# A nanobody against a Methanobrevibacter winged helix-turn-helix protein

The surface covered by this nanobody spans a helix face, an adjoining β-sheet and the C-terminal tail of its target, a winged helix-turn-helix domain-containing protein from Methanobrevibacter sp. All structures and outcomes described here are computed predictions, and none is measured.

Target sequence: MQNNSQCSWVLNYLKKNQKGLTSMRAFCFKRITRLSSIIYNLRQKGYLIHTFKEPNTLIRGTHARYVLLKDEPELFI

Starting nanobody: QVQLVESGGGLVQAGGSLRLSCAASGSSIRNWNLGWYRQAPGKQREVVATSYDEDETTYADSVKGRFTISRDNDKNTVDLQMNNLKPEDTADYYCRAIEIISYRRYRDYWGQGTQVTVSS

Structure prediction before any mutation:
């Protein structure tokens, strides 16, 4: 079960920040340790969220940056 | 000019299987968000499955464990394997592709749909 305050914070952050959110920033700001689980739940609610894969700065590999493509969830009639 | 063409729909008995295929032309679908949606008569269109890349997928709760989305970037296709079909899976099924231009800039493409009917 996801914490509603963390999920709401992530959604609001994505709406306000067009470059989106990484796991490191989510941890630094709100101690969120499972950002990908929150993103999964937001996608289940109809939010269009893209994952950009970016190189890490100090270590090998990549990390995810999640970007909300539009503010409104998709509710089809 | 990007086009999406679905195929594989038809009539099937409950408990059966179908494989839907969506062929894209006009551009590579590599790194695009790809999905299958469905709309039953009198109901809202709903997401069935989404492929964000080769390893990142989501499914509607109603199809989890029965349906599998897969993409083939070399063949430029996205498929939906539908197993253990139920009458409530009866719907028009639509392929969708989302081209990512930049952060919040994208283009949205839809196929014309393919009908799936599951009889009891």
């Amino acid at each position: 079960m996801q914490n509603n305050s963390q999920c709401s914070w992530v959604l609001n952050y994505l709406k306000k920040n067009q470059k989106g959110l990484t796991s490191m920033r989510a941890f630094c700001f709100k101690r969120i340790t499972r950002l990908s689980s929150i993103i999964y739940n937001l996608r289940q609610k109809g939010y269009l969220i893209h994952t950009f894969k970016e190189p890490n700065t100090l270590i090998r590999g990549t990390h995810a940056r999640y970007v909300l493509l539009k503010d409104e969830p998709e509710l089809f009639i | 000019q990007v086009q999406l063409v679905e195929s594989g729909g038809g009539l099937v008995q409950a408990g059966g299987s179908l494989r839907l295929s969506c062929a894209a032309s006009g551009s590579s679908i590599r790194n695009w968000n790809l999905g299958w949606y469905r709309q039953a008569p009198g109901k809202q269109r709903e997401v069935v499955a989404t492929s964000y890349d080769e390893d990142e997928t989501t499914y509607a709760d109603s199809v989890k464990g029965r349906f599998t989305i897969s993409r083939d970037n070399d063949k430029n296709t996205v498929d939906l394997q539908m197993n253990n079909l139920k009458p409530e899976d009866t719907a028009d099924y639509y392929c969708r592709a989302i081209e990512i231009i930049s952060y919040r800039r994208y283009r949205d493409y839809w196929g014309q749909g393919t009908q799936v009917t599951v009889s009891s």

Numbering is sequential along each chain and follows no antibody scheme. Every edit is in the binder, and each variant is compared with its parent, the best design up to that point.

1. Y52I + I98E + I100L changes CDR2 and CDR3. Binder Tyr52 lies against target Arg43 and hydrogen-bonds to it, while binder Ile98 touches target Leu48 and binder Ile100 touches target His50, Phe52 and Leu69. Predicted affinity falls sharply, and the starting design remains the parent. No reliable binding arrangement emerges, so new contacts cannot be described. Losing a ring and placing a charge beside a leucine are both plausible costs.

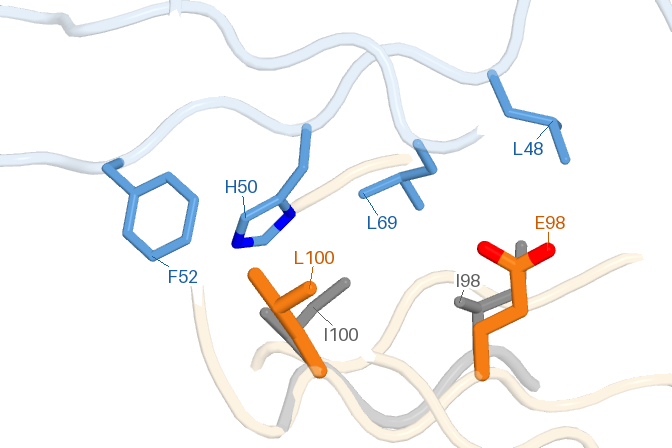
I100L and I98E near target Leu48, His50, Phe52 and Leu69, with old side chains gray, new ones orange and target residues blue. Here and below, any dashes link polar atoms that lie close in one sampled model; the discussion ignores those that don't recur across predictions.

2. N33S + Y52G + Y106L shrinks a residue in each CDR. Binder Asn33 hydrogen-bonds to target His50, binder Tyr52 meets target Arg43, and binder Tyr106 rests on target Leu69. The variant ranks far lower and is discarded. Binder Ser33 and Gly52 only graze target His50, although binder Leu106 reaches target Leu69 and Lys70. The contacts lost at positions 33 and 52 are the likelier cause.

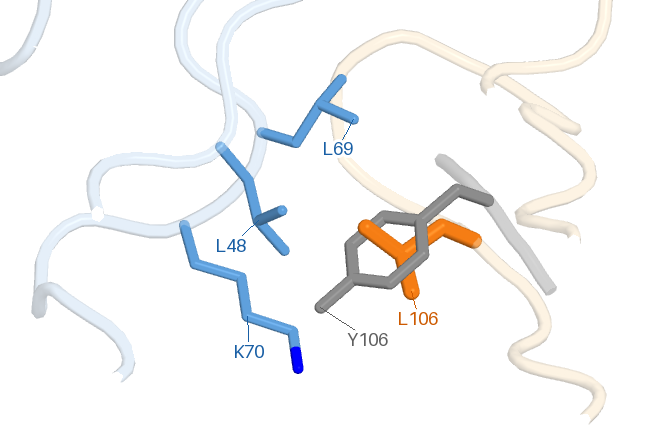
Y106L beside target Leu48, Leu69 and Lys70.

3. Y103R replaces a CDR3 ring that lies against target Lys19, Phe52 and Val67. Predicted affinity decreases, and the parent stands. The arginine keeps those contacts and forms a salt bridge with target Glu54, but it also approaches target Arg65. Repulsion between like charges probably outweighs the new ion pair.

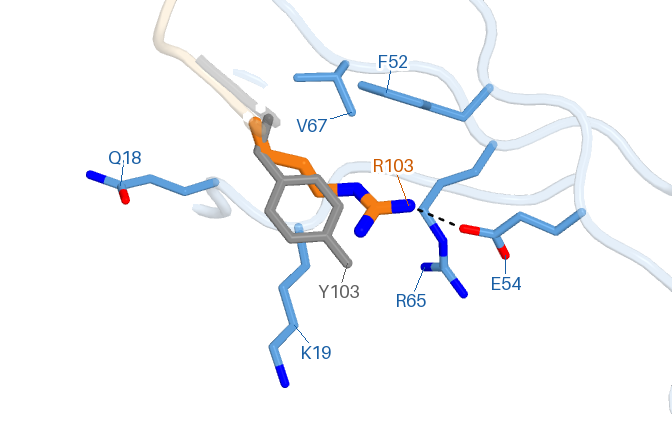
Y103R among target Lys19, Phe52, Glu54, Arg65 and Val67.

4. Y59Q + R96N alters binder Tyr59 in CDR2, whose backbone hydrogen-bonds to target Gln44, and binder Arg96 in CDR3, which pairs with target Glu74 while lying near target Lys70. The pair is predicted to destabilize the complex and is dropped. The backbone bond survives, but binder Asn96 finds no lasting partner and the framework contacts with the target's tail shift. The missing salt bridge may be responsible, though neither edit is tested alone.

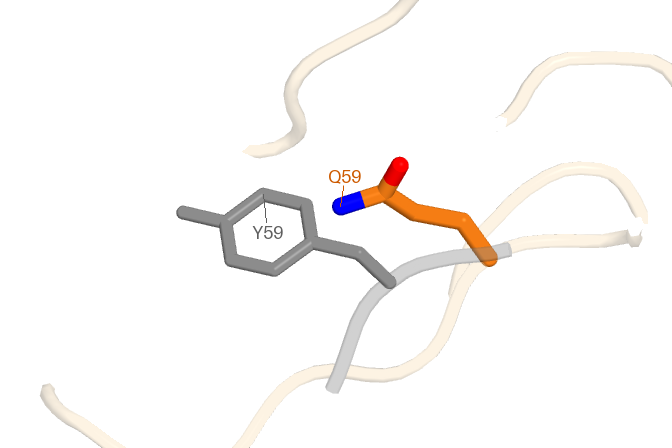
Y59Q, with no target residue near enough to be drawn.

5. D53E + Y103D lengthens binder Asp53, a CDR2 salt-bridge partner of target Lys53, and removes the ring touching target Lys19, Phe52 and Val67. Predicted affinity is essentially unchanged, so the parent is kept. Binder Glu53 touches target Lys53 without a salt bridge, while binder Asp103 pairs with target Lys19 and Arg65. These basic neighbours may repay an acid for the packing it gives up.

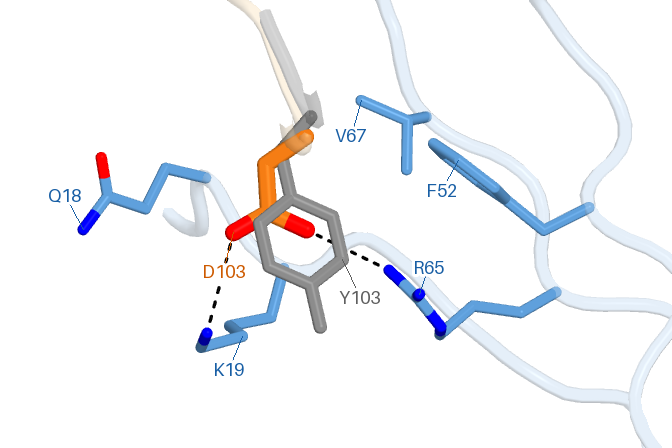
Y103D among target Gln18, Lys19, Phe52, Arg65 and Val67.

6. I98V trims a methyl group from the CDR3 residue that rests on target Leu48. Predicted affinity rises, and this variant becomes the parent. The valine only brushes target Leu48 and Leu69, and binder Tyr52 loses its hydrogen bond to target Arg43. In the framework, however, binder Arg45 and Val47 gain backbone-to-backbone hydrogen bonds with target Ile77 and Leu75, respectively. The smaller side chain may let the binder settle so that the tail pairs with it like a β-strand.

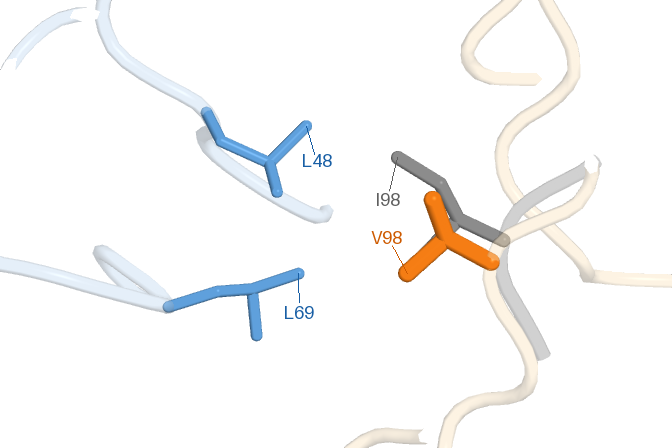
I98V next to target Leu48 and Leu69.

7. D53G + S102A + Y106F involves binder Asp53, paired with target Lys53; binder Ser102 in CDR3, grazing target Phe52; and binder Tyr106, on target Leu69. The variant ranks level with the parent and is not adopted. Binder Gly53 and Ala102 make no persistent contact, while binder Phe106 touches target Leu48, Leu69 and Lys70. Either the salt bridge and hydroxyl groups matter little, or the broader packing offsets their loss.

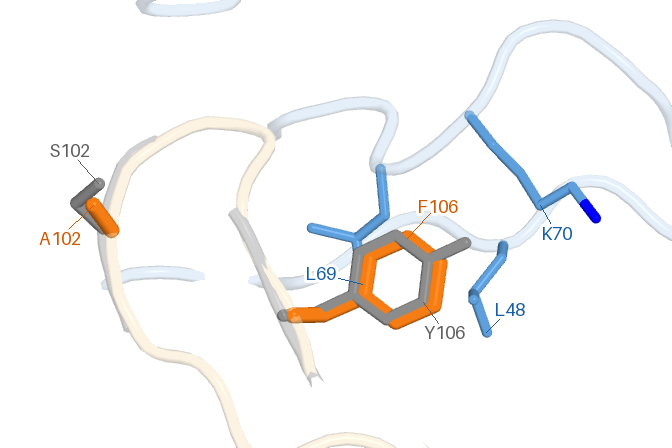
Y106F and S102A, shown with target Leu48, Leu69 and Lys70.

8. Y59W + Y103H + Y106F exchanges three tyrosines for other rings. Binder Tyr59 bonds through its backbone to target Gln44, and binder Tyr106 touches target Leu69. Binder Tyr103 now touches target Lys19, Phe52, Arg65 and Val67 and hydrogen-bonds to target Glu54. Predicted affinity is lower, and the edits are set aside. Binder Trp59 retains the backbone bond and binder Phe106 adds target Leu48. Binder His103 bonds to target Arg65 but leaves target Phe52 and Glu54, and the backbone pairing with the tail disappears. Either loss could explain the result.

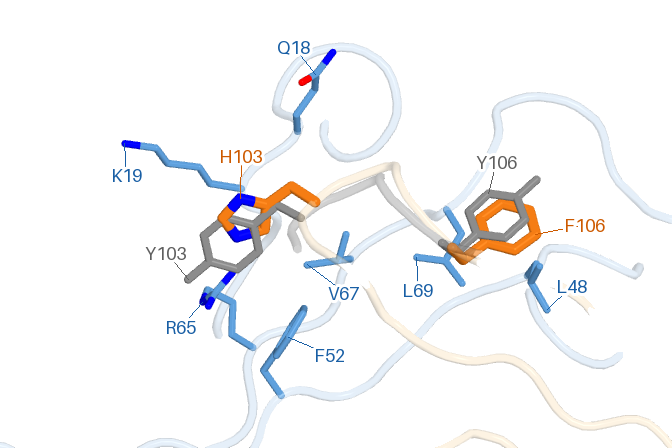
Y103H and Y106F with target Gln18, Lys19, Leu48, Phe52, Arg65, Val67 and Leu69.

9. N33I + Y52F + E54D changes binder Asn33, hydrogen-bonded to target His50; binder Tyr52, against target Arg43; and binder Glu54, a CDR2 residue with no regular partner. Predicted affinity increases, and all three edits pass into a new parent. Binder Ile33 lies on target His50, and binder Phe52 touches target Leu48 as well as Arg43. Binder Asp54 forms a salt bridge with target Arg43 and a hydrogen bond with target Thr51. Nonpolar packing beside a well-placed short acid seems to suit this strand edge, but the credit cannot be divided.

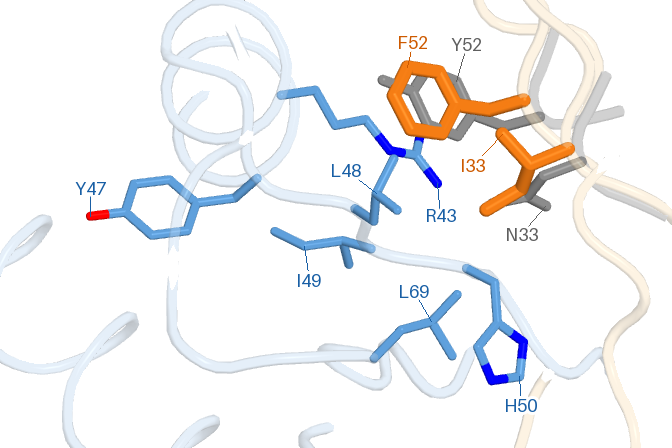
N33I and Y52F near target Arg43, Leu48, Ile49 and His50.

10. I33L + F52G + I100N acts on three hydrophobic residues: binder Ile33 on target His50, binder Phe52 on target Arg43 and Leu48, and binder Ile100 on target His50 and Leu69. The variant ranks lower, leaving the parent in place. Binder Leu33 moves to target Leu48, binder Gly52 has no stable contact, and binder Asn100 keeps only target His50. Binder Asp54 also trades target Arg43 for Lys53, suggesting that the ring helps organize CDR2.

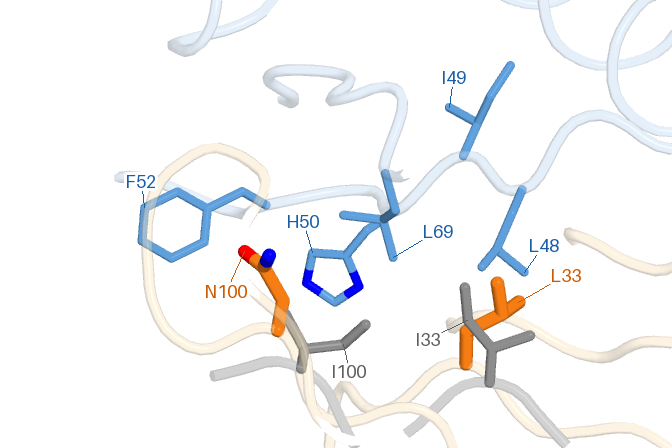
I100N and I33L near target Leu48, Ile49, His50, Phe52 and Leu69.

11. F52E + Y59N replaces the ring on target Arg43 and Leu48, along with the residue whose backbone binds target Gln44. Predicted affinity falls, and neither edit is retained. Binder Glu52 gains a salt bridge to target Arg43 and hydrogen bonds to target His50 and Thr51, while the backbone of binder Asn59 bonds to target Tyr40 and Gln44. The backbone pairing with the tail is lost, however. The added polar contacts apparently cannot make up for that and for the missing ring.

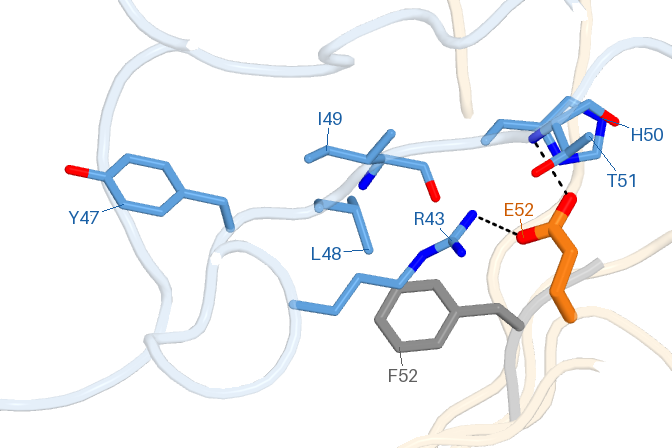
F52E beside target Arg43, Leu48, His50 and Thr51.

12. Y59T + R96H + Y106D alters the binder residues that meet target Gln44, Glu74 and Leu69, respectively. Predicted affinity decreases steeply, and the parent is unchanged. Binder Thr59 and Asp106 make only glancing contacts, binder His96 loses the salt bridge, and binder Arg45 no longer bonds to target Ile77. Several anchors probably weaken together, and a carboxylate is a poor chemical match for a leucine surface.

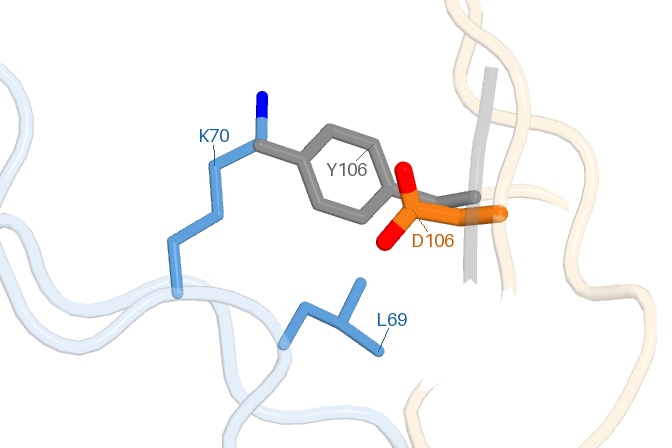
Y106D next to target Leu69 and Lys70.

13. N31D places an acid at a CDR1 position that has no consistent contact with the target. Predicted affinity holds steady, and the edit is not taken up. The aspartate finds no partner either, which probably explains why the charge makes no difference.

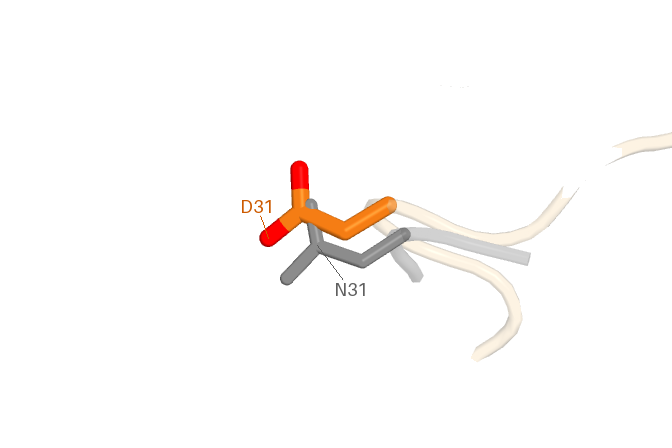
N31D, with no target residue within drawing range.

14. D53S + D55G removes two CDR2 acids. Binder Asp53 now touches target His50 and hydrogen-bonds to the backbone of target Thr51, while binder Asp55 has no settled contact. The pair is predicted to stabilize the complex, giving a new parent. Binder Ser53 just skims those target residues, and binder Gly55 remains unpartnered. Binder Tyr103 loses a backbone bond to target His50 but regains target Glu54 and Arg65. The local contacts do not explain the gain; less crowded charge or an easier turn in CDR2 might.

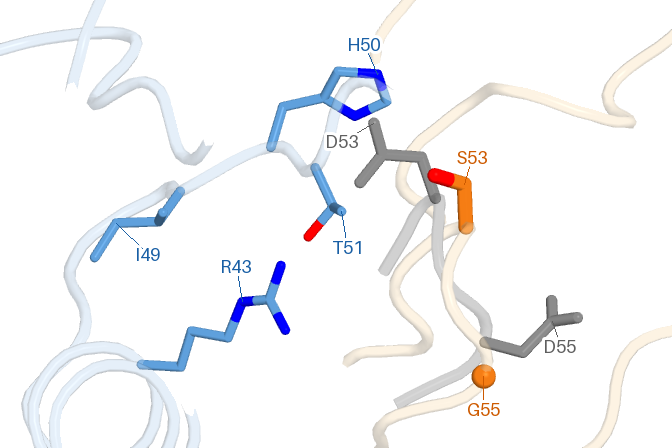
D53S and D55G near target Arg43, Ile49, His50 and Thr51.

15. I100P puts proline in place of the CDR3 isoleucine that touches target His50, Phe52 and Leu69. The variant ranks about equal to the parent, which is retained. Proline contacts only target His50. The other contacts may be dispensable, or a stiffer loop may compensate for them.

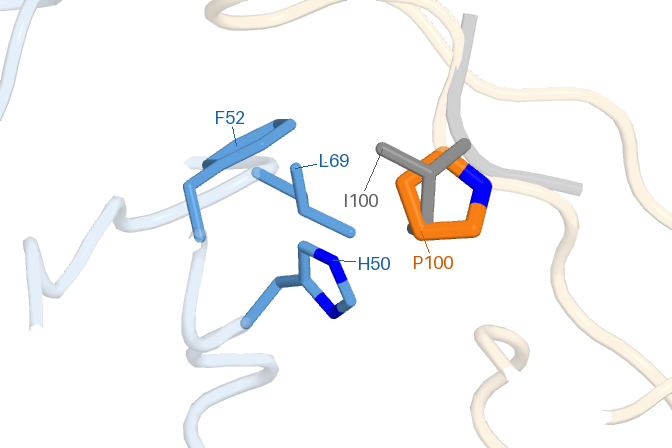
I100P beside target His50, Phe52 and Leu69.

16. D54G + T58Y + Y103L changes binder Asp54, bonded to target Arg43 and Thr51; binder Thr58 in CDR2, against target Tyr40, Arg43 and Gln44; and binder Tyr103, which spans target Lys19, Phe52, Glu54, Arg65 and Val67. Predicted affinity is lower, and the parent stays. Binder Gly54 loses its partners, binder Tyr58 keeps only target Gln44, and binder Leu103 keeps only target Lys19. Binder Tyr59 also loses its backbone bond, so the cost is probably spread over several sites.

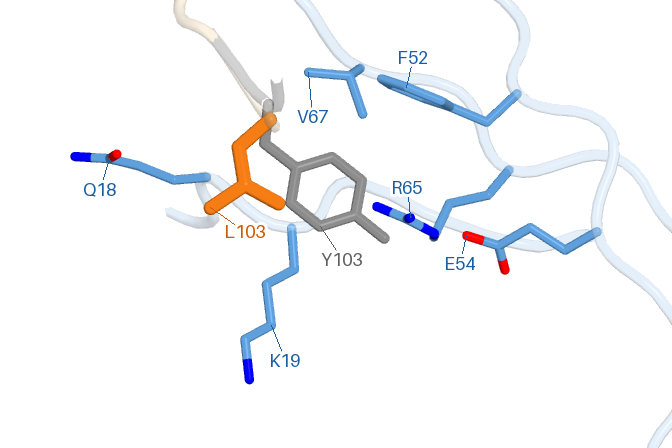
Y103L among target Gln18, Lys19, Phe52, Glu54, Arg65 and Val67.

The best design is variant 14, which carries N33I + Y52F + D53S + E54D + D55G + I98V. Its predicted affinity is far higher than that of the starting nanobody, and its interface is modelled with confidence.

Final nanobody: QVQLVESGGGLVQAGGSLRLSCAASGSSIRNWILGWYRQAPGKQREVVATSFSDGETTYADSVKGRFTISRDNDKNTVDLQMNNLKPEDTADYYCRAVEIISYRRYRDYWGQGTQVTVSS

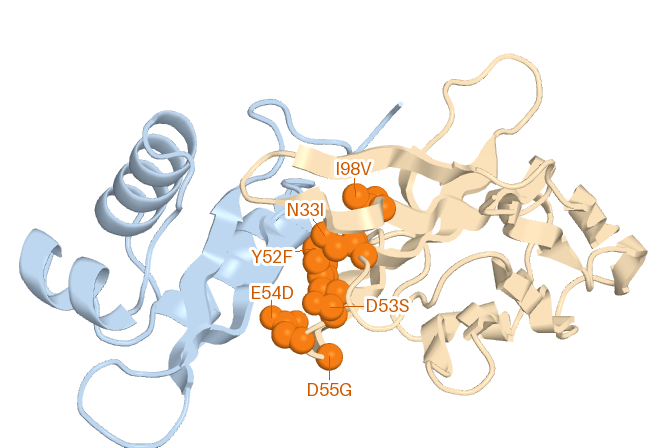
The whole final complex, with the target pale blue, the binder pale orange and side chains that differ from the start as orange spheres.

Along the target's helix and strand edge, the predictions favor an aromatic ring at binder position 52 against target Arg43, acids at binder positions 54 and 56 to pair with that arginine, and binder Ile33 on target His50. Binder Thr58 and the backbone of binder Tyr59 hold the helix around target Gln44. Binder positions 53 and 55 fare well with small, uncharged residues. Most of these preferences are inferred from edits made in combination.

In CDR3, the predictions favor valine over isoleucine at binder position 98, tyrosine at 103 across target Lys19, Phe52 and Val67, and a ring at 106 on target Leu69. Binder position 100 accepts isoleucine or proline. Binder Arg96 pairs with target Glu74, and binder Arg104, never varied, pairs with target Asp71. In the framework, the favored arrangement has the backbone of binder Arg45 and Val47 bonded to the target's tail.

The predictions argue against a positive charge at binder position 103. With less certainty, they also argue against removing the ring at binder position 52 or the arginine at 96, placing acids by target Leu48 and Leu69, and any change that loosens the pairing with the tail.